The target was a methylated-DNA-[protein]-cysteine S-methyltransferase DNA binding domain-containing protein from Pseudomonadota.

Target sequence: MALRSKAELLTLLRKIPVGRVTTAECLAAETGIPAPLAVTMLSQLSEDERDIVPWHRVVAKGGGIGRGPHRDQQFARLVREGVMVSPAGIVQDLARHLLATLDDASLLKASRVEPPPPDGKPAGRSRGMKLRP

Starting nanobody, numbered sequentially along its chain: QVQLVESGGGLVQPGGSLRLSCAASGITVSGNIMGWYRQAPGKQRELVARSTRSGITFYADSVKGRFTISRDNDKSTVYLQMNSLKPEDTAVYYCNIEWLVGGGTDIGESWGQGTQVTVSS

The two are predicted to dock like this:
């Protein structure tokens, strides 16, 4: 049931709020998908899937962003959401941003953070400036 | 500079239809990621519809089969056709565009200021 398992993985990933991150292992644990398979599914997202799901919110254990061709875009997307990333590609203050438990109650609690009102202006691309999600 | 302006919102009865428009200036809509989002009072902004760079569409489960995203490249405009409207569709609707910068090493994004949709008897 690999196709259903991928859809379940991506449905859960879409629930990770702006400004938060998780790992492939945490997604795997909640969905019951074997962790190596979840890692493979996330590494092989098509361009269309990357345009739809917040793949940038998945980091390695310890907060490392990827080193592949999407690293710089992941960096930019996280910084735009207020997640600081070091030049070495490590999410700063990881404990503040990490969602390790992904059940419905934990996701509800994490999504209670009031989002900033939309103002029609793009967030800046400054690494030292943050806008609330 | 990139600007998005939504229009077409209003008050409509349940079962009615509305067509939202999002006029873009300073950027083409072709080949970029377009989206419609909505935010009801006291709730987080949620994705309603998204069109990928290749034109593949995605819809939230709550609107699938009732809403359609489309674009008119000649008018630099993105649309959201909303049919069979329900009271739970009441929200401010926002248009969003994303584009890749620097050969894909960075991302640009712009939001409209929103248009109110109210579904009430």
């Amino acid at each position: 049931m690999a196709l259903r398992s991928k859809a379940e993985l991506l449905t859960l990933l879409r629930k990770i709020p702006v400004g938060r991150v998780t790992t492939a292992e945490c997604l795997a644990a909640e969905t019951g998908i074997p962790a190596p398979l979840a890692v493979t599914m996330l590494s092989q997202l098509s361009e269309d899937e990357r345009d739809i799901v917040p793949w940038h919110r998945v980091v390695a254990k310890g907060g490392g962003i990827g080193r592949g061709p999407h690293r710089d875009q992941q960096f930019a997307r996280l910084v735009r959401e207020g997640v600081m990333v070091s030049p070495a590609g490590i999410v700063q203050d990881l404990a503040r941003h990490l969602l390790a438990t992904l059940d419905d109650a934990s996701l509800l609690k994490a999504s209670r953070v009031e989002p900033p009102p939309p103002d029609g202006k793009p967030a800046g691309r400054s690494r030292g400036m943050k806008l609330r999600p | 500079q990139v600007q998005l302006v939504e229009s077409g919102g209003g008050l409509v009865q349940p079962g009615g239809s509305l067509r939202l428009s999002c006029a873009a200036s300073g950027i083409t809509v072709s080949g970029n990621i377009m989206g419609w989002y909505r935010q009801a009072p006291g709730k987080q902004r949620e994705l309603v519809a998204r069109s990928t760079r290749s034109g593949i569409t995605f819809y939230a489960d709550s609107v699938k089969g009732r809403f359609t995203i489309s674009r008119d490249n000649d008018k630099s405009t993105v649309y959201l056709q909303m049919n069979s409207l329900k009271p739970e569709d009441t929200a401010v609707y926002y248009c969003n565009i994303e584009w890749l910068v620097g050969g894909g090493t960075d991302i640009g994004e712009s939001w409209g200021q929103g248009t109110q949709v109210t579904v009430s008897s």

Every structure and binding change here came from computation, not from experiment.

## Mutant 1: E98Q

After E98Q, the binder showed a large predicted loss in affinity relative to the starting design, our first template. E98, in CDR3, had formed a salt bridge with the target's R77. Glutamine is similar in size but uncharged, and with it no reliable pose emerged. The negative charge was probably what mattered.

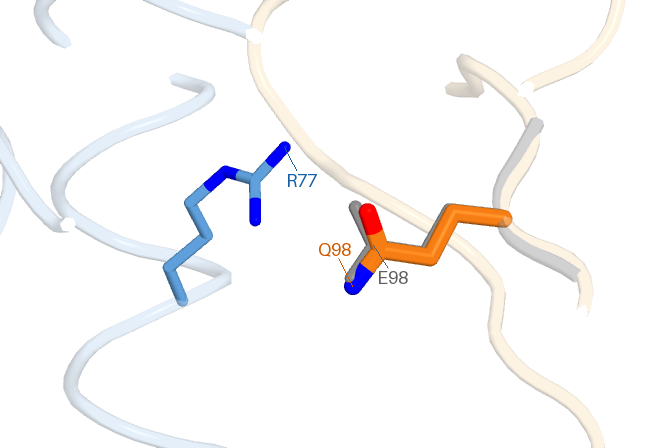
E98Q overlaid on the earlier pose near R77, with the old side chain gray, the new one orange and the target's residues blue. Each close-up shows one of several predicted models, with close polar atoms joined by dashes; the text goes by what most predictions agree on, which may be fewer bonds.

## Mutant 2: G104N and E109V

These two CDR3 swaps left the nanobody a stronger binder in the model. G104 had only grazed the target's Q73, whereas N104 made a backbone hydrogen bond to it. V109 gave up glutamate's salt bridge with the target's R80 but still packed against that arginine. The pose shifted, bringing the binder's L100 against Q73 too. The credit could not be divided here, and both swaps entered the template.

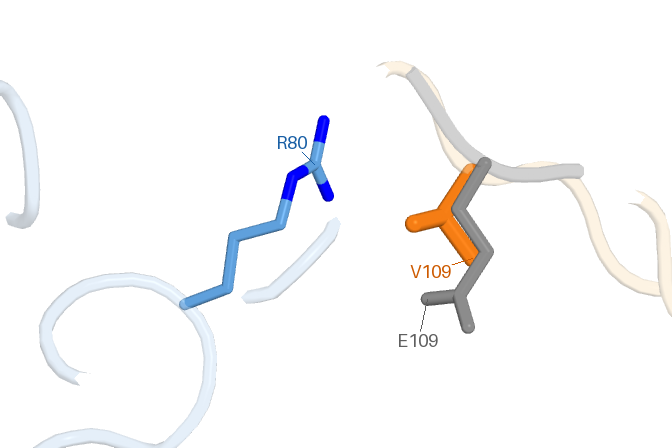
E109V beside the target's R80.

## Mutant 3: I107H

The computed effect of I107H on target engagement was a steep reduction. Like isoleucine, this CDR3 histidine lay against the target's R77 and made a backbone hydrogen bond to R80. But the pose moved: the binder's N104 lost its bond to Q73, and its R50 drew away from the like-charged R77. A flat, polar ring may have seated the loop less well than a branched hydrocarbon.

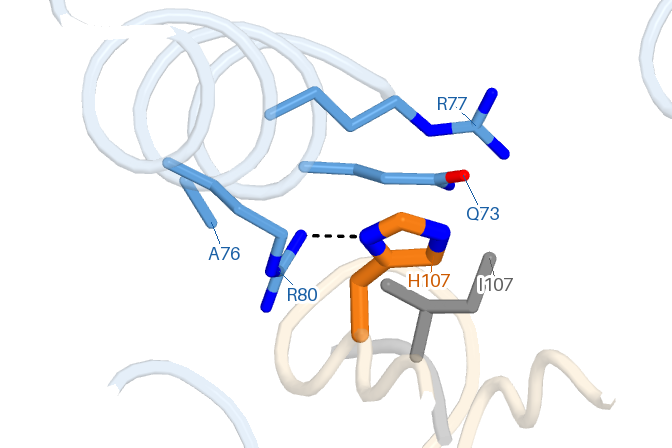
I107H among the target's Q73, A76, R77 and R80.

## Mutant 4: G108N and V109W

This mutant's predicted affinity sank below the template's. In CDR3, N108 hydrogen-bonded to the target's R80, which glycine had scarcely reached, and W109 packed against R80 as valine had. The contacts did not explain the loss, though glycine's flexibility or valine's compactness may have been missed.

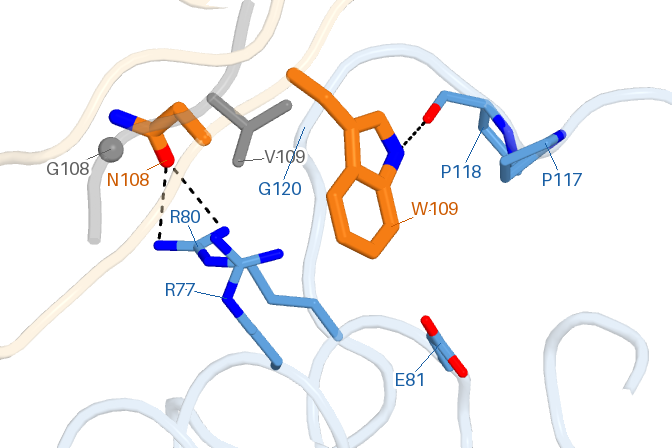
V109W and G108N with the target's R77, R80, E81, P117, P118 and G120.

## Mutant 5: T105R

Against the target, T105R made for a better predicted binder. Both threonine and arginine at this CDR3 position rested against the target's D72 and shared a backbone-to-backbone hydrogen bond with Q73. No new contact accounted for the gain, although a positive charge near D72 could have helped without forming a salt bridge. R105 joined N104 and V109 in the template.

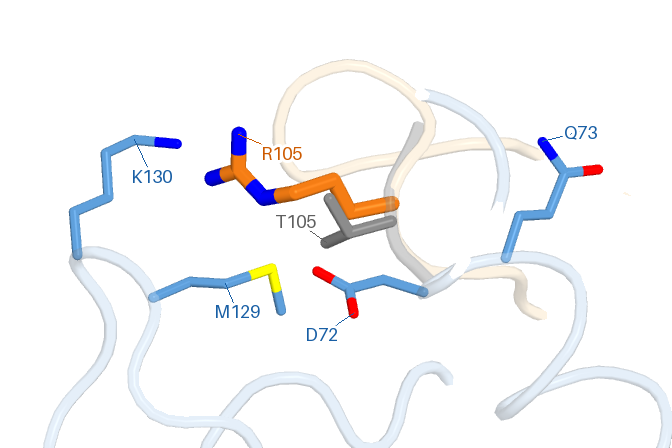
T105R near the target's D72, Q73, M129 and K130, with the old binder overlaid on the new pose.

## Mutant 6: G102S and I107Y

After G102S and I107Y, modelled affinity fell far below the template's. Neither glycine nor serine at CDR3 position 102 touched the target consistently. Y107 spread across the target's Q73, A76 and R77 but lacked isoleucine's backbone bond to R80.

In the shifted pose, the binder gained salt bridges from R53 to E47 and from R105 to D72, plus a backbone bond from V109 to R80. However, N104 and R105 both lost their backbone bonds to Q73, which the gains apparently could not offset.

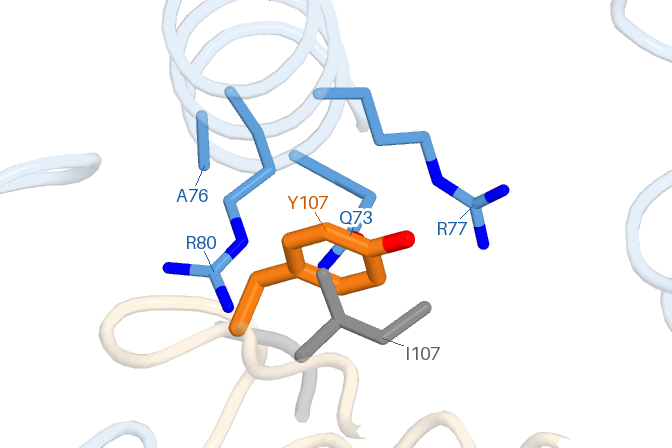
I107Y with the target's Q73, A76, R77 and R80.

## Mutant 7: N104G and R105T

Restoring these two original CDR3 residues left a much weaker predicted binder. G104 merely brushed the target's Q73, and T105 stayed against D72 but lost the backbone bond to Q73. The pose shifted, and the binder's L100 came off Q73 as well. This sequence differed from mutant 2 only at 104, suggesting that asparagine there had helped hold the loop on Q73.

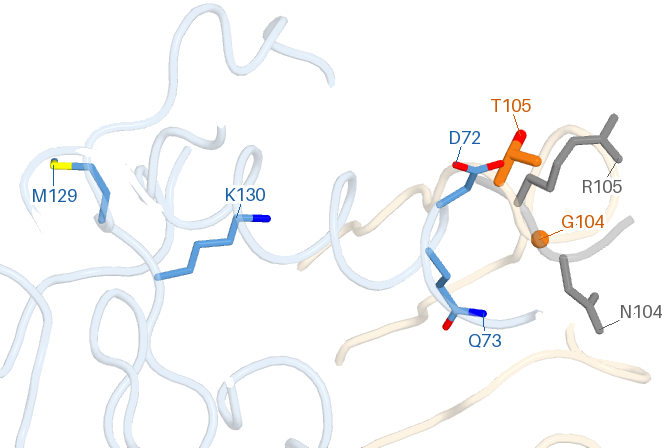
R105T and N104G near the target's D72, Q73, M129 and K130.

## Mutant 8: D106L and S110N

The predicted effect of this CDR3 pair was sharply reduced engagement. D106 had packed on the target's P122 and hydrogen-bonded to the backbone of A123 and G124. Leucine's side chain cannot make such bonds, and it lay against D72 instead. Position 110 traded a glancing contact with the target's D119 for one with R80.

As the pose moved, the binder's G42 gained a backbone bond with V113, and R53 shifted its packing from D51 to E47, forming a salt bridge there. N104 lost its bond to Q73, and R105 left D72. Losing D106's hold on the target loop was a plausible cause, though it was not isolated.

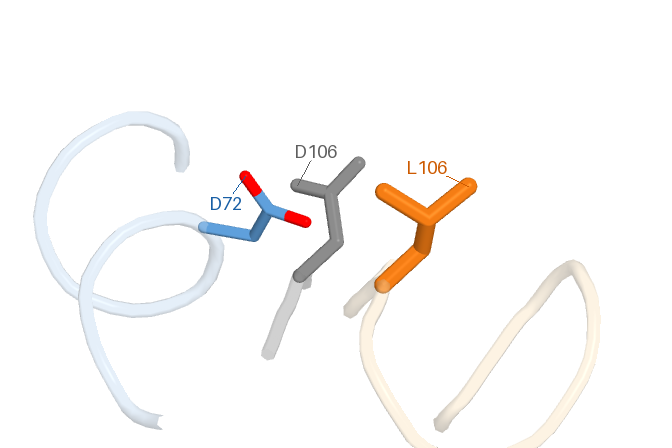
D106L beside the target's D72, with the old binder overlaid on the new pose.

## Mutant 9: F58K and R105Y

This mutant's computed affinity dropped far beneath the template's. F58, in CDR2, had packed against the target's R14 and I52, while R105 had engaged D72 and Q73. The mutant could not be placed with confidence. Lysine put a positive charge where it might repel R14, and tyrosine removed one near D72, so either swap could have hurt.

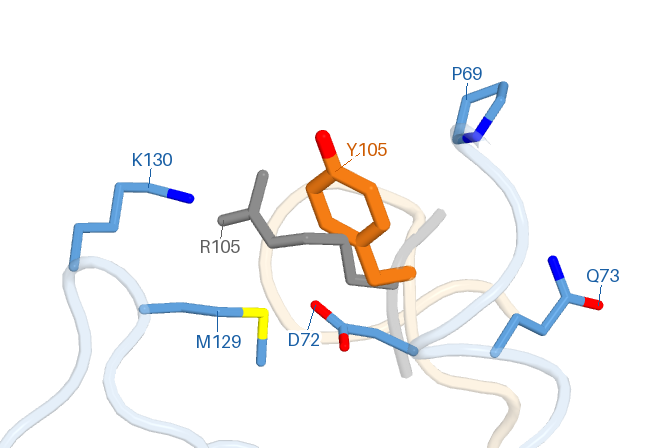
R105Y overlaid on the earlier pose near the target's P69, D72, Q73, M129 and K130.

## Mutant 10: R53K

R53K made for an essentially unchanged binder in the prediction. This CDR2 lysine kept arginine's packing, salt bridge and backbone hydrogen bond with the target's D51. In a shifted pose, it also packed against E47 and formed a salt bridge with it. Either long, positive side chain seemed to suit this acidic patch, and the template kept R53.

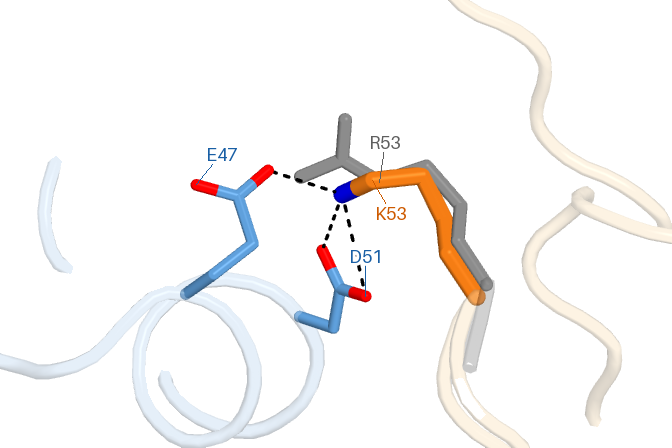
R53K with the target's E47 and D51.

## Mutant 11: F58I

After F58I, the binder showed a large loss in predicted affinity. Isoleucine still touched the target's I52 but no longer reached R14, and the binder's T52, also in CDR2, stopped packing on D48. Being hydrophobic was apparently not enough: the broad aromatic ring probably served to span both R14 and I52.

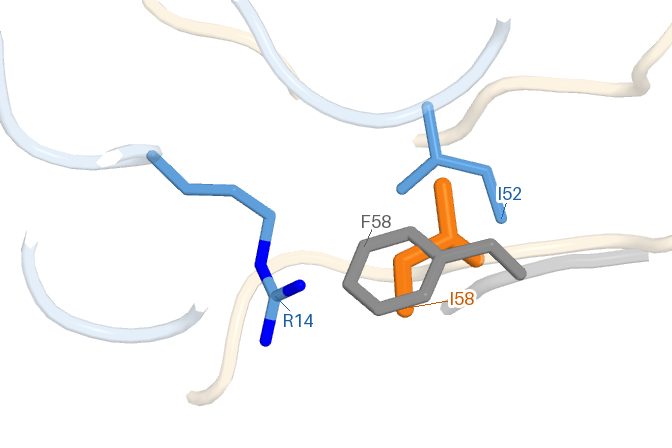
F58I next to the target's R14 and I52.

## Mutant 12: T52F

T52F left the nanobody a far weaker binder in the model. This CDR2 threonine had hydrogen-bonded to the target's D48 while nestling against D48, D51 and I52. The mutant took a different pose altogether, with F52 against the target's E8, E30 and T31. Phenylalanine lacks the hydroxyl and was probably too large for the original site.

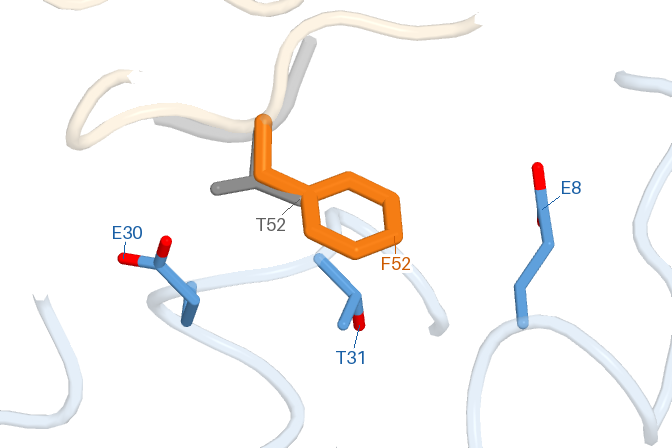
T52F with the target's E8, E30 and T31, the old binder overlaid on the new pose.

## Mutant 13: V109K

The computed effect of V109K was a severe drop in engagement. In the template, this CDR3 valine packed on the target's R80 and shared a backbone-to-backbone hydrogen bond with G120. Lysine yielded no dependable pose, perhaps because its charge repelled R80. Glutamate, valine and tryptophan had all managed to lie against that arginine.

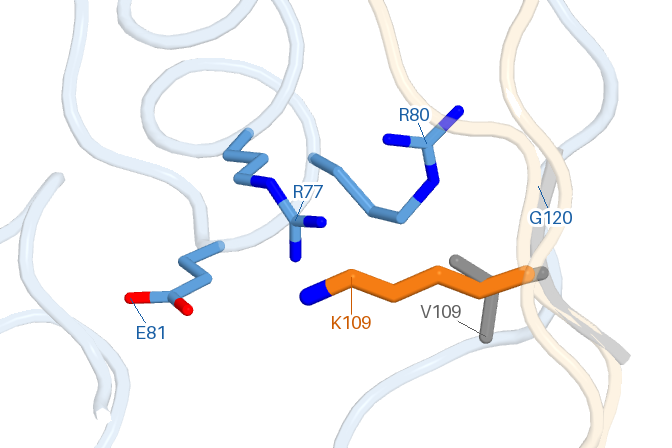
V109K overlaid on the earlier pose near the target's R77, R80, E81 and G120.

## Mutant 14: E98D and I107T

With these CDR3 swaps, expected affinity sank well below the template's. The shorter D98 formed its salt bridge with the target's R80 instead of R77. T107 only skimmed Q73, A76 and R80, losing isoleucine's packing on R77 and backbone bond to R80. The pose shifted, and the binder's R105 lost its backbone bond with Q73. Both swaps gave up a contact with R77, so neither could be blamed alone.

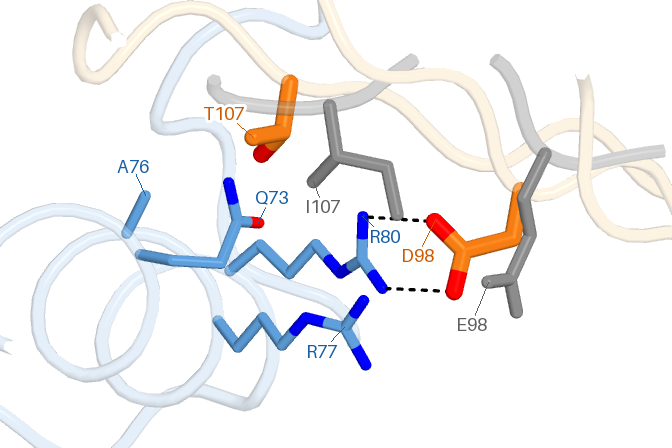
I107T and E98D with the target's Q73, A76, R77 and R80.

## Mutant 15: R53S

R53S made for a much worse predicted binder. Arginine had held the target's D51 through packing, a salt bridge and a backbone bond, and with serine no convincing pose was found. Since lysine had been tolerated, this CDR2 position likely needed positive charge and reach, both of which serine lacks.

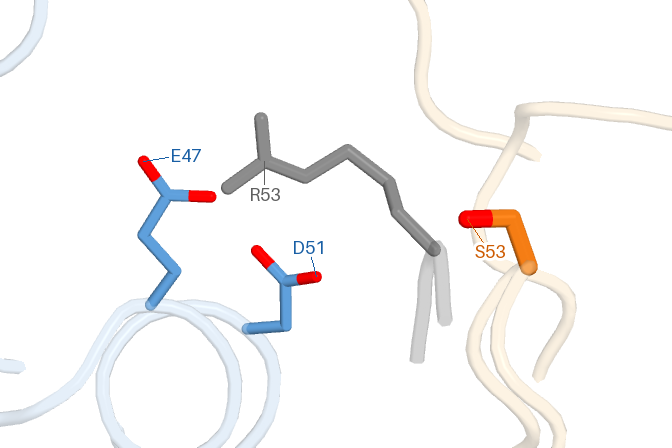
R53S overlaid on the earlier pose near the target's E47 and D51.

## Mutant 16: I107L and G108A

After I107L and G108A, the model indicated a large loss in affinity and gave no trustworthy pose. I107 had engaged the target's R77 and R80, while G108 sat lightly against R80, G120, K121 and P122. Leucine moves a branch point and alanine adds a methyl group. Either small change might have disturbed CDR3 where it ran between the target's helix and loop.

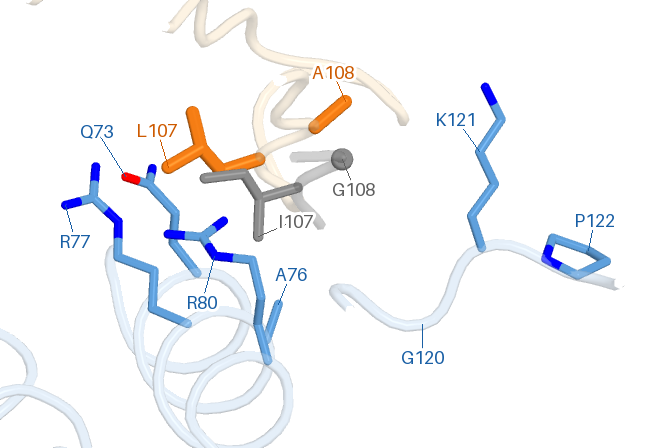
I107L and G108A among the target's Q73, A76, R77, R80, G120, K121 and P122.

## What this target wanted

The best design was mutant 5, carrying G104N, T105R and E109V. It had a confidently modelled interface and was predicted to bind far better than the start.

Final sequence: QVQLVESGGGLVQPGGSLRLSCAASGITVSGNIMGWYRQAPGKQRELVARSTRSGITFYADSVKGRFTISRDNDKSTVYLQMNSLKPEDTAVYYCNIEWLVGGNRDIGVSWGQGTQVTVSS

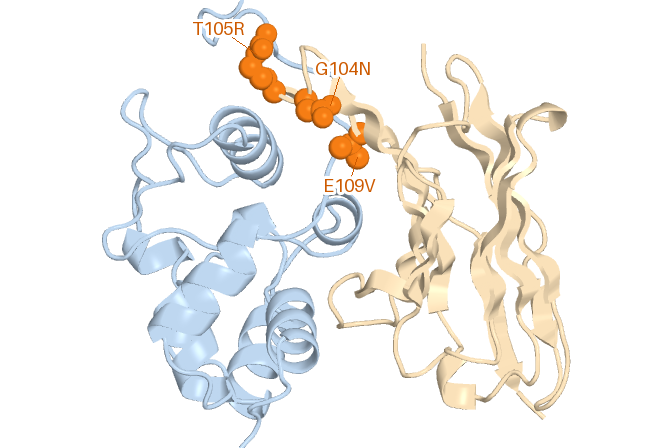
The final complex, with the target pale blue, the binder pale orange and the side chains that differ from the start as orange spheres.

In CDR2, the predictions favored a small hydrogen-bonding threonine at 52 against the target's D48, arginine or lysine at 53 against D51, and an aromatic ring at 58 across R14 and I52.

In CDR3, they favored glutamate at 98 for the target's R77, asparagine at 104 and arginine at 105 along D72 and Q73, and isoleucine at 107 against R77 and R80. The best design also kept D106 bonded to the target's loop backbone, glycine at 108 and a compact valine at 109, although the evidence for 106 and 108 came only from paired swaps.

The predictions argued against removing the charge at 53 or 98, adding bulk at 52, losing the ring at 58, replacing I107, or placing lysine at 109 beside R80. Extra salt bridges did not rescue shifted poses, and the mutants that lost backbone bonds to the target's Q73 were consistently predicted to bind much more weakly.